Editing a nanobody against a HEPN domain-containing protein

The starting design is a nanobody modelled against a largely helical face of a HEPN domain-containing protein from Nitrososphaerota. Every structure and binding effect here comes from computation rather than measurement.

Target: MAEAHENGYSIHFAHYAGKLEQHLRKNGISCHDADLIIEESSVLYFEKLYSSGSKISKLLKRYDPAQIFAESATKAIERHLPEAKDTFGSYSEIANCIK

Starting nanobody: QVQLVESGGGMVQPGGSLRLSCAASGFTISEGVMSWVRRAPGKGPEWVSTIRQRLDRKSYADSVKGRFTISRDNAKNTLYLQMNSLKPEDTALYYCATIDPRRFPGILHWGQGTQVTVSS

Here is the predicted structure of the unmutated complex.
């Protein structure tokens, strides 16, 4: 009942969001734009975690939550900051920075 | 303190329609992110739809696109889900949920839910 939102979403998000914020700020992105990207990343992450109706604990055994977050953040960056998508906002850069 | 009260569920035949409501208190829906999530028998929670005010965006799961519409009435602090062309696979307990990305970790709140049963 409460399993998914307590164990999967909250714990992993704190770590990933902090690393992503540091990465964006280091690359000159304003606090305002970083906040918008973090907001959209968190929404896309939530939507992805609940996309199949499977229990979240089973999804996290099969899928790496860092990968799910990095995919979500890459989409958020494409929407808010498309000029970065092939540089510091690429999937490879995001996946590396949130580790 | 955030409270969410879902209503408007019921029993309908395939092809029918229902409108769900979610009355929110302790949270201003016009400034946040709200989602509808459902639980079918024997399954975990499945995301249905999200509305985001800051970006004026609505999103839908592929399984409900074109049939469901999320909306809000900011004056009543109430979220809605218009469900058309209902199918037996839409049978589930429906919850509205909050995501607060500005207050990490976001705390997901759901009420008791409202039951939707689609059967011939």
């Amino acid at each position: 009942m409460a399993e998914a939102h307590e164990n999967g979403y909250s714990i992993h998000f704190a770590h990933y969001a902090g690393k992503l914020e540091q990465h964006l700020r280091k690359n000159g992105i304003s606090c305002h734009d970083a906040d918008l990207i973090i907001e959209e990343s968190s929404v896309l992450y939530f939507e992805k975690l609940y996309s199949s109706g499977s229990k979240i604990s089973k999804l996290l055994k099969r899928y790496d939550p860092a990968q799910i977050f990095a995919e979500s953040a890459t989409k958020a960056i494409e929407r808010h900051l498309p000029e970065a998508k092939d540089t510091f906002g690429s999937y490879s850069e995001i996946a590396n920075c949130i580790k | 303190q955030v409270q969410l009260v879902e209503s408007g569920g019921g029993m309908v035949q395939p092809g029918g329609s229902l409108r769900l409501s979610c009355a929110a208190s302790g949270f201003t829906i016009s400034e946040g992110v709200m989602s509808w999530v459902r639980r079918a028998p024997g399954k975990g929670p499945e995301w249905v739809s999200t509305i985001r005010q800051r970006l004026d965006r609505k999103s839908y799961a592929d399984s409900v696109k074109g049939r469901f519409t999320i909306s809000r009435d900011n004056a009543k602090n109430t979220l809605y889900l218009q469900m058309n062309s209902l199918k037996p696979e839409d049978t589930a307990l429906y919850y509205c949920a909050t995501i607060d990305p500005r207050r990490f970790p976001g705390i997901l709140h759901w009420g008791q839910g409202t039951q939707v049963t689609v059967s011939s």

Numbering runs sequentially along each chain, without an antibody scheme. In the binder's CDR2 loop, R52, R54 and R57 form salt bridges with the target's acidic E39/E40 patch, while T50 and S59 hydrogen-bond to target E47. Binder S35 in CDR1 and I99 in CDR3 rest on target F46, and framework residues P45 and W47 lie against target Y50.

Each variant edits the current lead, the best nanobody so far. Its edits carry forward only if it takes the lead.

1. In CDR2, R52 pairs with target E39 and E40 and K58 has no steady partner; in CDR3, F104 touches target A14. Does the R52F, K58A, F104G variant bind more tightly or more loosely than the start? Prediction: Far more loosely. No reliable pose emerges. Losing arginine's charge beside the glutamates is a plausible cause, though the edits are not separated here.

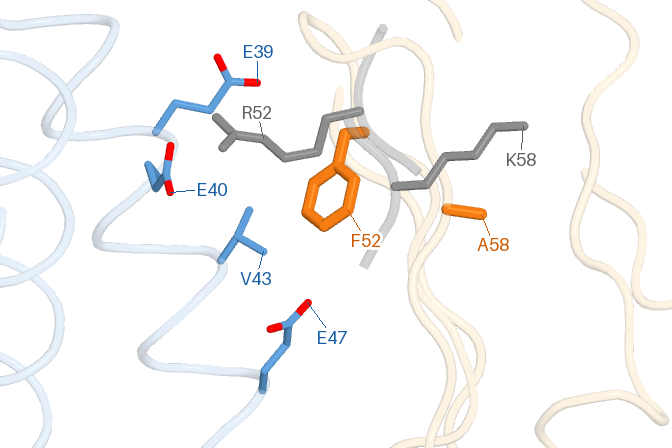
R52F and K58A, with old side chains gray, new ones orange, and target E39, E40, V43 and E47 blue. These views use one predicted model apiece and draw its polar contacts as dashes; the description keeps to bonds found in a majority of the models.

2. Binder Q53 in CDR2 has no steady contact; in CDR3, G106 grazes target S10 and L108 lies against target F46 and Y50. With Q53R, G106T and L108E, would the complex be more or less stable? Prediction: More stable, and all three edits enter the current lead. R53 forms a salt bridge with target E39, while T106 and E108 only brush target S10 and H5, respectively. The new charge pair may help, although binder R54 loses its own bridge to that glutamate and no edit can be credited alone.

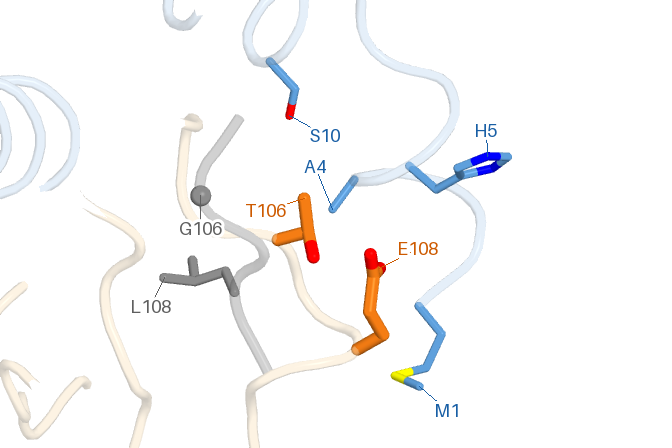
L108E and G106T, the old binder laid onto the new pose, with target M1, A4, H5 and S10.

3. Binder S35 rests on target F46; in CDR3, R103 skims target F13 and I107 has no steady partner. Would S35W, R103Y and I107S strengthen the grip? Prediction: No, they weaken it. W35 reaches target F46 and E47, Y103 and S107 make no lasting contact, and binder V37 and W47 lose target F46. The bulky tryptophan may displace framework packing.

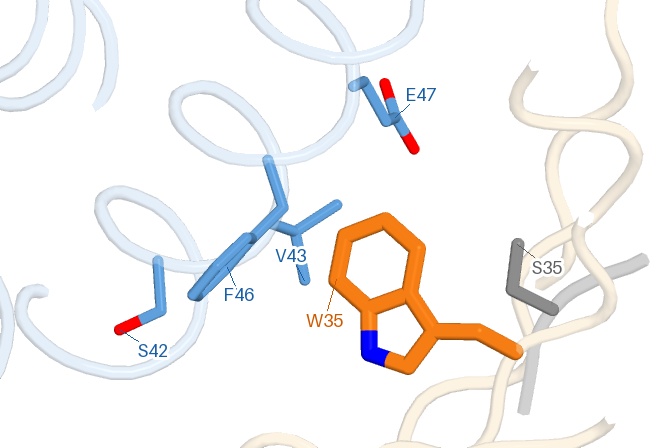
S35W with target S42, V43, F46 and E47.

4. Binder R52 now pairs with target E40 and sits near the positive target R79. Is R52G favourable or unfavourable for binding? Prediction: Strongly unfavourable. The nanobody cannot be placed with confidence. Arginine's reach and attraction to the acidic helix apparently outweigh any repulsion from target R79.

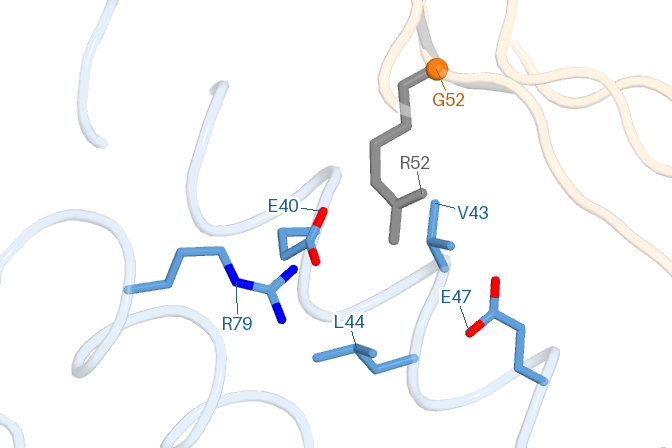
R52G laid onto the earlier design's pose, with target E40, V43, E47 and R79.

5. Binder T50 and S59 hydrogen-bond to target E47, and R52 pairs with target E40. After T50N, R52Y and S59N, how well does the nanobody bind? Prediction: Probably less well than before. Both asparagines keep those hydrogen bonds, and Y52 lies across target E39, E40 and V43, hydrogen-bonding to E40. A neutral ring may be a poor substitute for the charge, though the asparagines could also contribute.

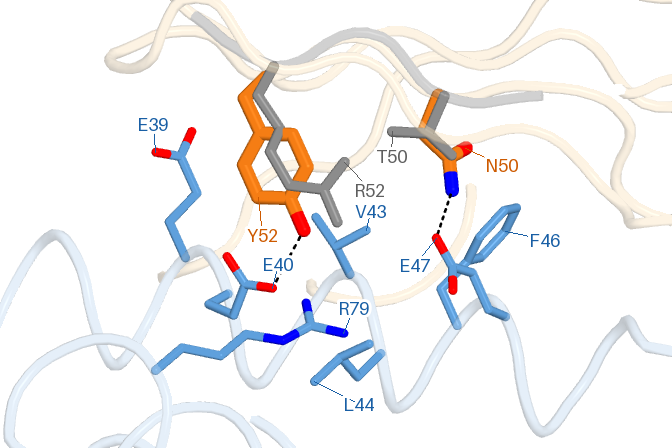
R52Y and T50N with target E39, E40, V43 and E47.

6. In CDR1, V33 touches target E39 and V43 and S35 touches target F46; binder T50 meets target V43 and E47. What do V33L, S35A and T50K do to complex formation? Prediction: It is heavily disfavoured. No dependable pose remains to explain why, but the longer leucine and lysine may crowd the helix.

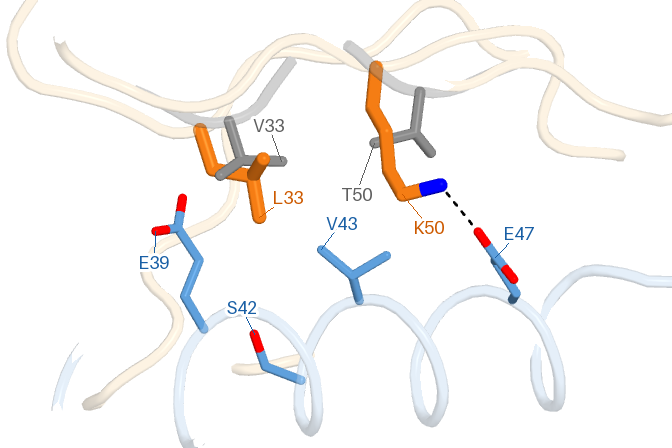
T50K and V33L with target E39, S42, V43 and E47.

7. In the current lead, F104 nestles among target Y9, S10, F13, Y45, L49 and I56. Does F104G alone make binding tighter or looser? Prediction: Tighter, and the edit joins the current lead. G104 only grazes target F13, but binder R102 gains packing against target I38, and binder R57 against target R79. Removing the ring may let CDR3 settle better. The result also suggests that the first variant's loss comes from its other edits.

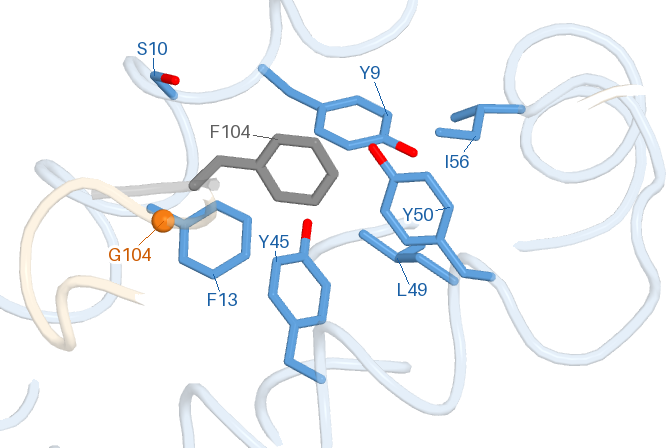
F104G with target Y9, S10, F13, Y45, L49 and I56.

8. R102 in CDR3 forms salt bridges with target E21 and D35 and leans on target I38. Would R102V leave the complex more or less stable? Prediction: Less stable. V102 merely brushes target F13 and A14. A short, uncharged side chain cannot pair with those acids, which probably explains the loss.

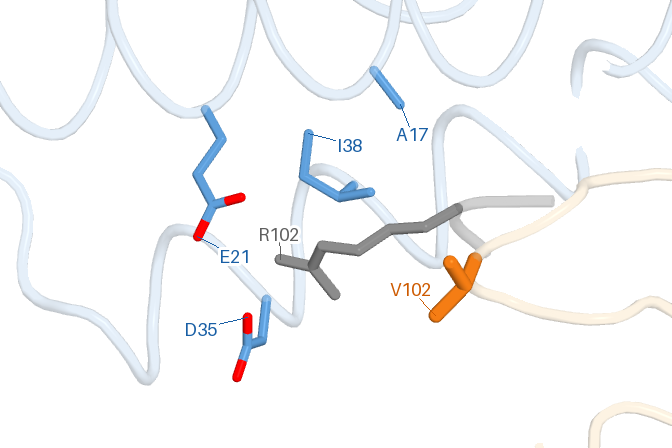
R102V with target A17, E21, D35 and I38.

9. Binder R52 now pairs with target E40 and E47, and R53 with target E39, while I107 has no steady partner. Would R52T, R53Y and I107Q strengthen the grip? Prediction: No, it weakens. T52 scarcely reaches target V43, Y53 has no lasting contact, and Q107 skims target E3. The missing CDR2 salt bridges are the likeliest cause.

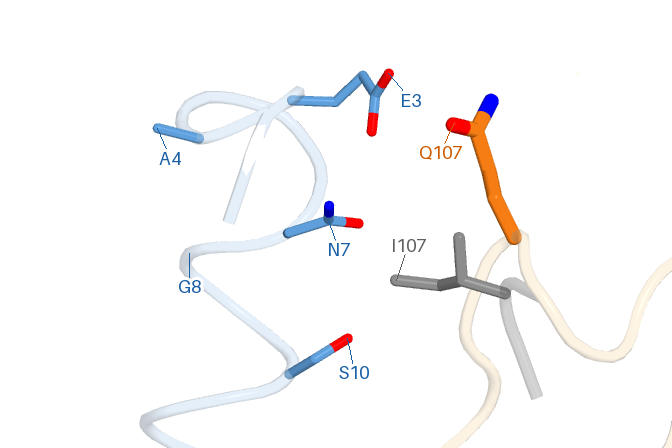
I107Q with target E3, A4, N7, G8 and S10.

10. Binder S59 hydrogen-bonds to target E47. Is S59K favourable or unfavourable? Prediction: Very unfavourable. K59 makes a salt bridge with target E47, but binder R52 loses its bridge to that residue and binder R57 loses its bridge to target E40. The lysine seems to compete with the arginines already there, so an attractive new pair can disrupt a wider network.

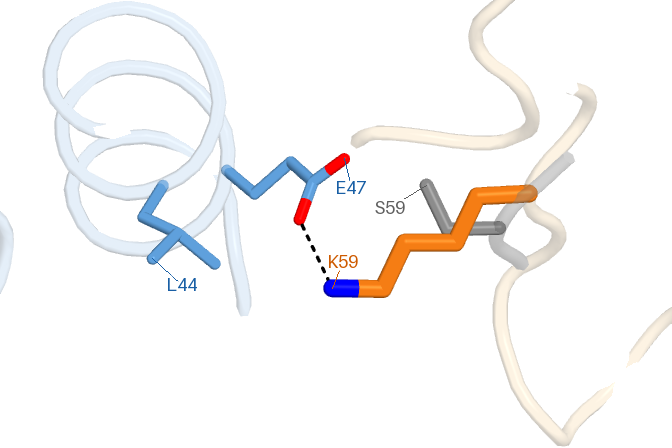
S59K with target L44 and E47.

11. I107 in CDR3 has no steady contact with the target. After I107G, how well does the nanobody bind? Prediction: Probably much less well. G107 has no partner either, while binder R52 loses target E47 and binder R102 loses target I38. Direct contacts do not explain this; isoleucine may support the loop's shape in a way that flexible glycine cannot.

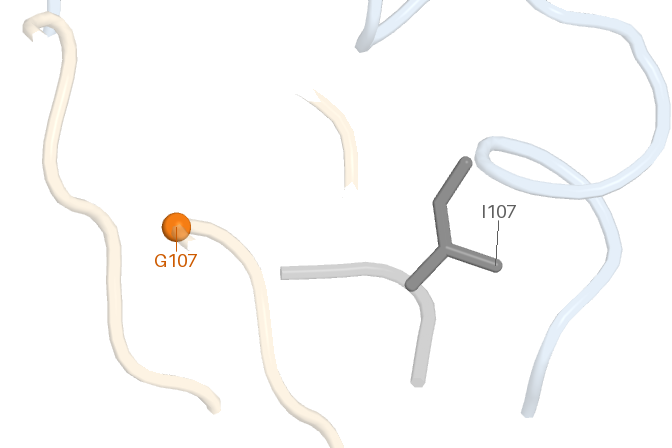
I107G, the old binder laid onto the new pose, with no target residue close enough to draw.

12. Binder G104 lightly touches target F13. How does G104L affect complex formation? Prediction: It is disfavoured. L104 presses against target F13 and S42, yet binder R102 loses its packing on target I38. As with phenylalanine, bulk here seems to add local contact at the expense of the surrounding fit.

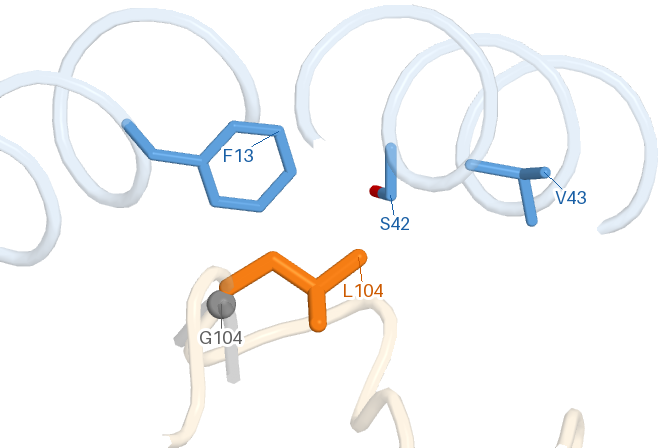
G104L with target F13, S42 and V43.

13. Binder R52 pairs with target E40 and E47, R57 with target E40, and R102 with target E21 and D35. Does the R52Q, R57Y, R102E variant bind more tightly or more loosely? Prediction: Far more loosely. No trustworthy pose is found. Removing three positive charges and adding a negative one probably spoils the match to this acidic surface.

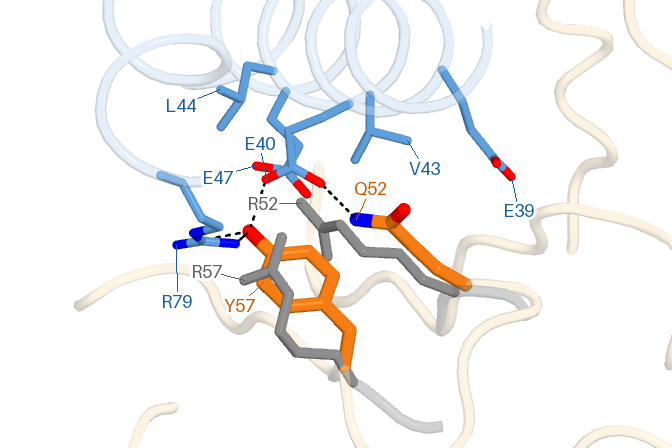
R57Y and R52Q with target E39, E40, E47 and R79.

14. Binder R53 forms a salt bridge with target E39. With R53E, would the complex be more or less stable? Prediction: Less stable. E53 finds no steady partner, and binder R52 loses its bridge to target E47. Reversing the charge likely turns attraction into avoidance, which supports a useful role for R53.

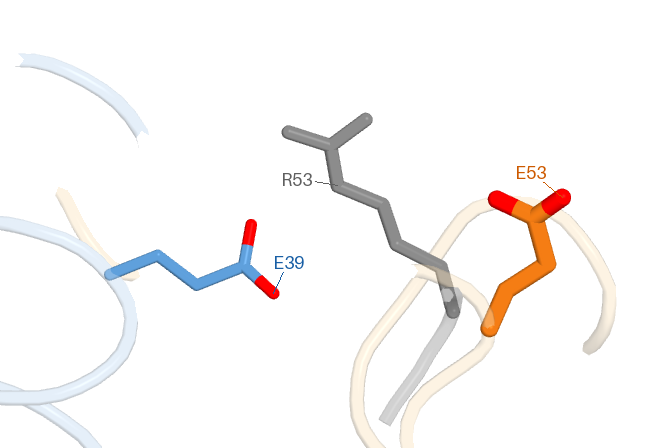
R53E with target E39.

15. V33 in CDR1 sits against target E39 and V43. Would V33E strengthen the grip? Prediction: No, it weakens it greatly. E33 still touches target V43 but brings a negative charge close to target E39. Repulsion at a formerly nonpolar position is the likely cost.

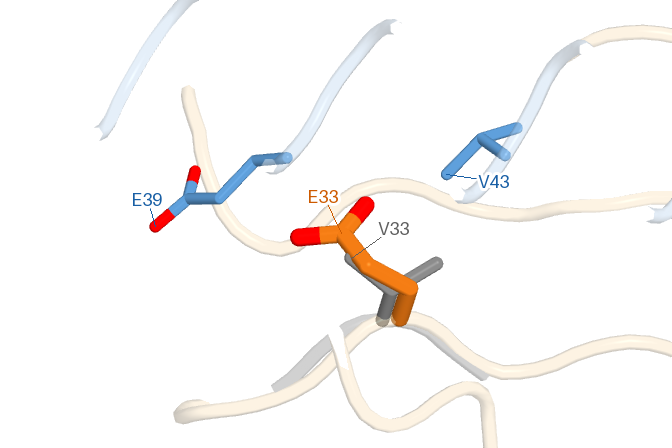
V33E with target E39 and V43.

16. Binder V33 touches target E39 and V43, R53 pairs with target E39, and I107 lacks a steady contact. Are V33I, R53Q and I107L together favourable or unfavourable? Prediction: Unfavourable. I33 keeps valine's contacts and L107 reaches target M1, but Q53 has no partner. The lost salt bridge may matter most, in keeping with R53E, although the other edits could share the cost.

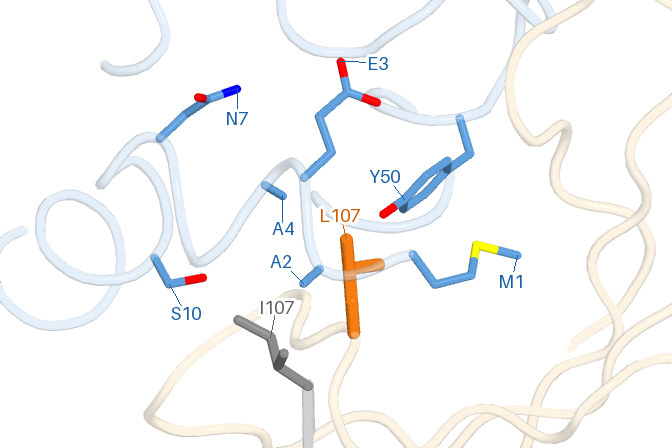
I107L with target M1, E3, S10 and Y50.

17. Binder V33 meets target E39 and V43, R54 rests on target L36, and G104 grazes target F13. After V33Y, R54Y and G104D, how well does the nanobody bind? Prediction: Probably far less well. Its placement is too uncertain to read contacts from. Y33 may crowd the helix, and the more negative net charge may suit this target poorly.

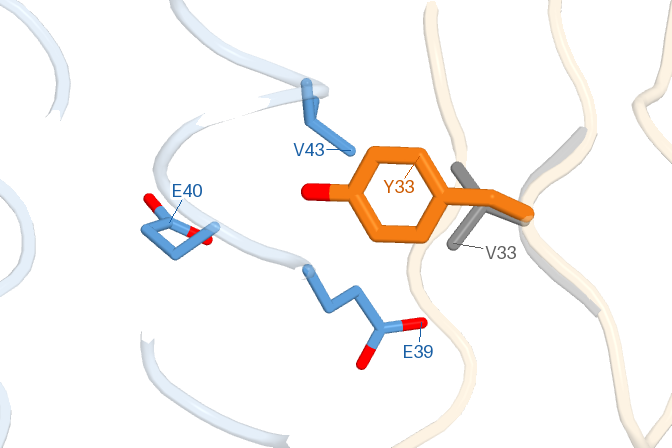
V33Y laid onto the earlier design's pose, with target E39, E40 and V43.

18. I99 in CDR3 lies against the ring of target F46. What does I99G do to complex formation? Prediction: It is strongly disfavoured. G99 makes no lasting contact, and binder T50 loses its hydrogen bond to target E47. Removing the side chain probably leaves a hydrophobic gap and loosens the loop's base.

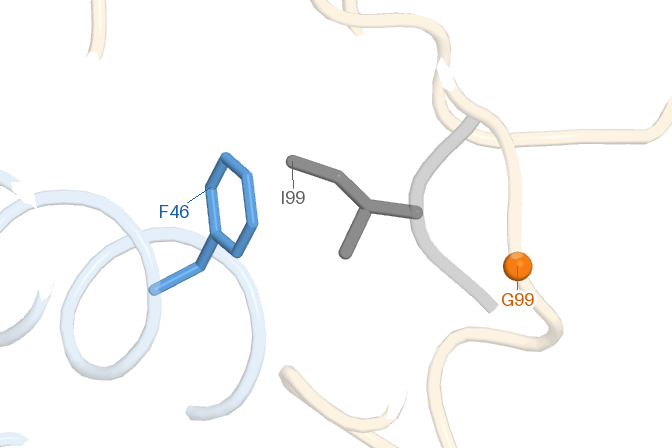
I99G with target F46.

The best design overall is variant 7, carrying Q53R, F104G, G106T and L108E. It is predicted to bind far better than the start, with moderate confidence in the modelled interface.

Final nanobody: QVQLVESGGGMVQPGGSLRLSCAASGFTISEGVMSWVRRAPGKGPEWVSTIRRRLDRKSYADSVKGRFTISRDNAKNTLYLQMNSLKPEDTALYYCATIDPRRGPTIEHWGQGTQVTVSS

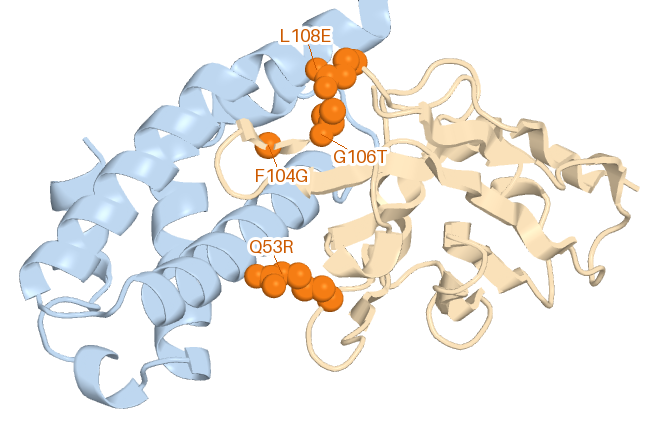
The whole final complex, target pale blue and binder pale orange, with side chains that differ from the start as orange spheres.

What does this target want from a binder? The predictions favour well-placed arginines facing its acids: binder R52 with target E40 and E47, R53 with target E39, and R102 with target E21 and D35. Binder R57 also pairs with target E40, though it is never edited alone. Small hydroxyl side chains at binder T50 and S59 suit target E47.

They also favour compact nonpolar contacts, with binder V33 on target V43 and I99 on target F46, beside the unedited framework contacts to target Y50. In CDR3, glycine fares best of the residues tried at 104, while isoleucine is worth keeping at 107 despite having no steady partner.

The predictions argue against removing arginine at binder positions 52, 53 or 102, placing an acid at 33 or lysine at 59, adding bulk at 104 and perhaps 35, and cutting 99 or 107 back to glycine.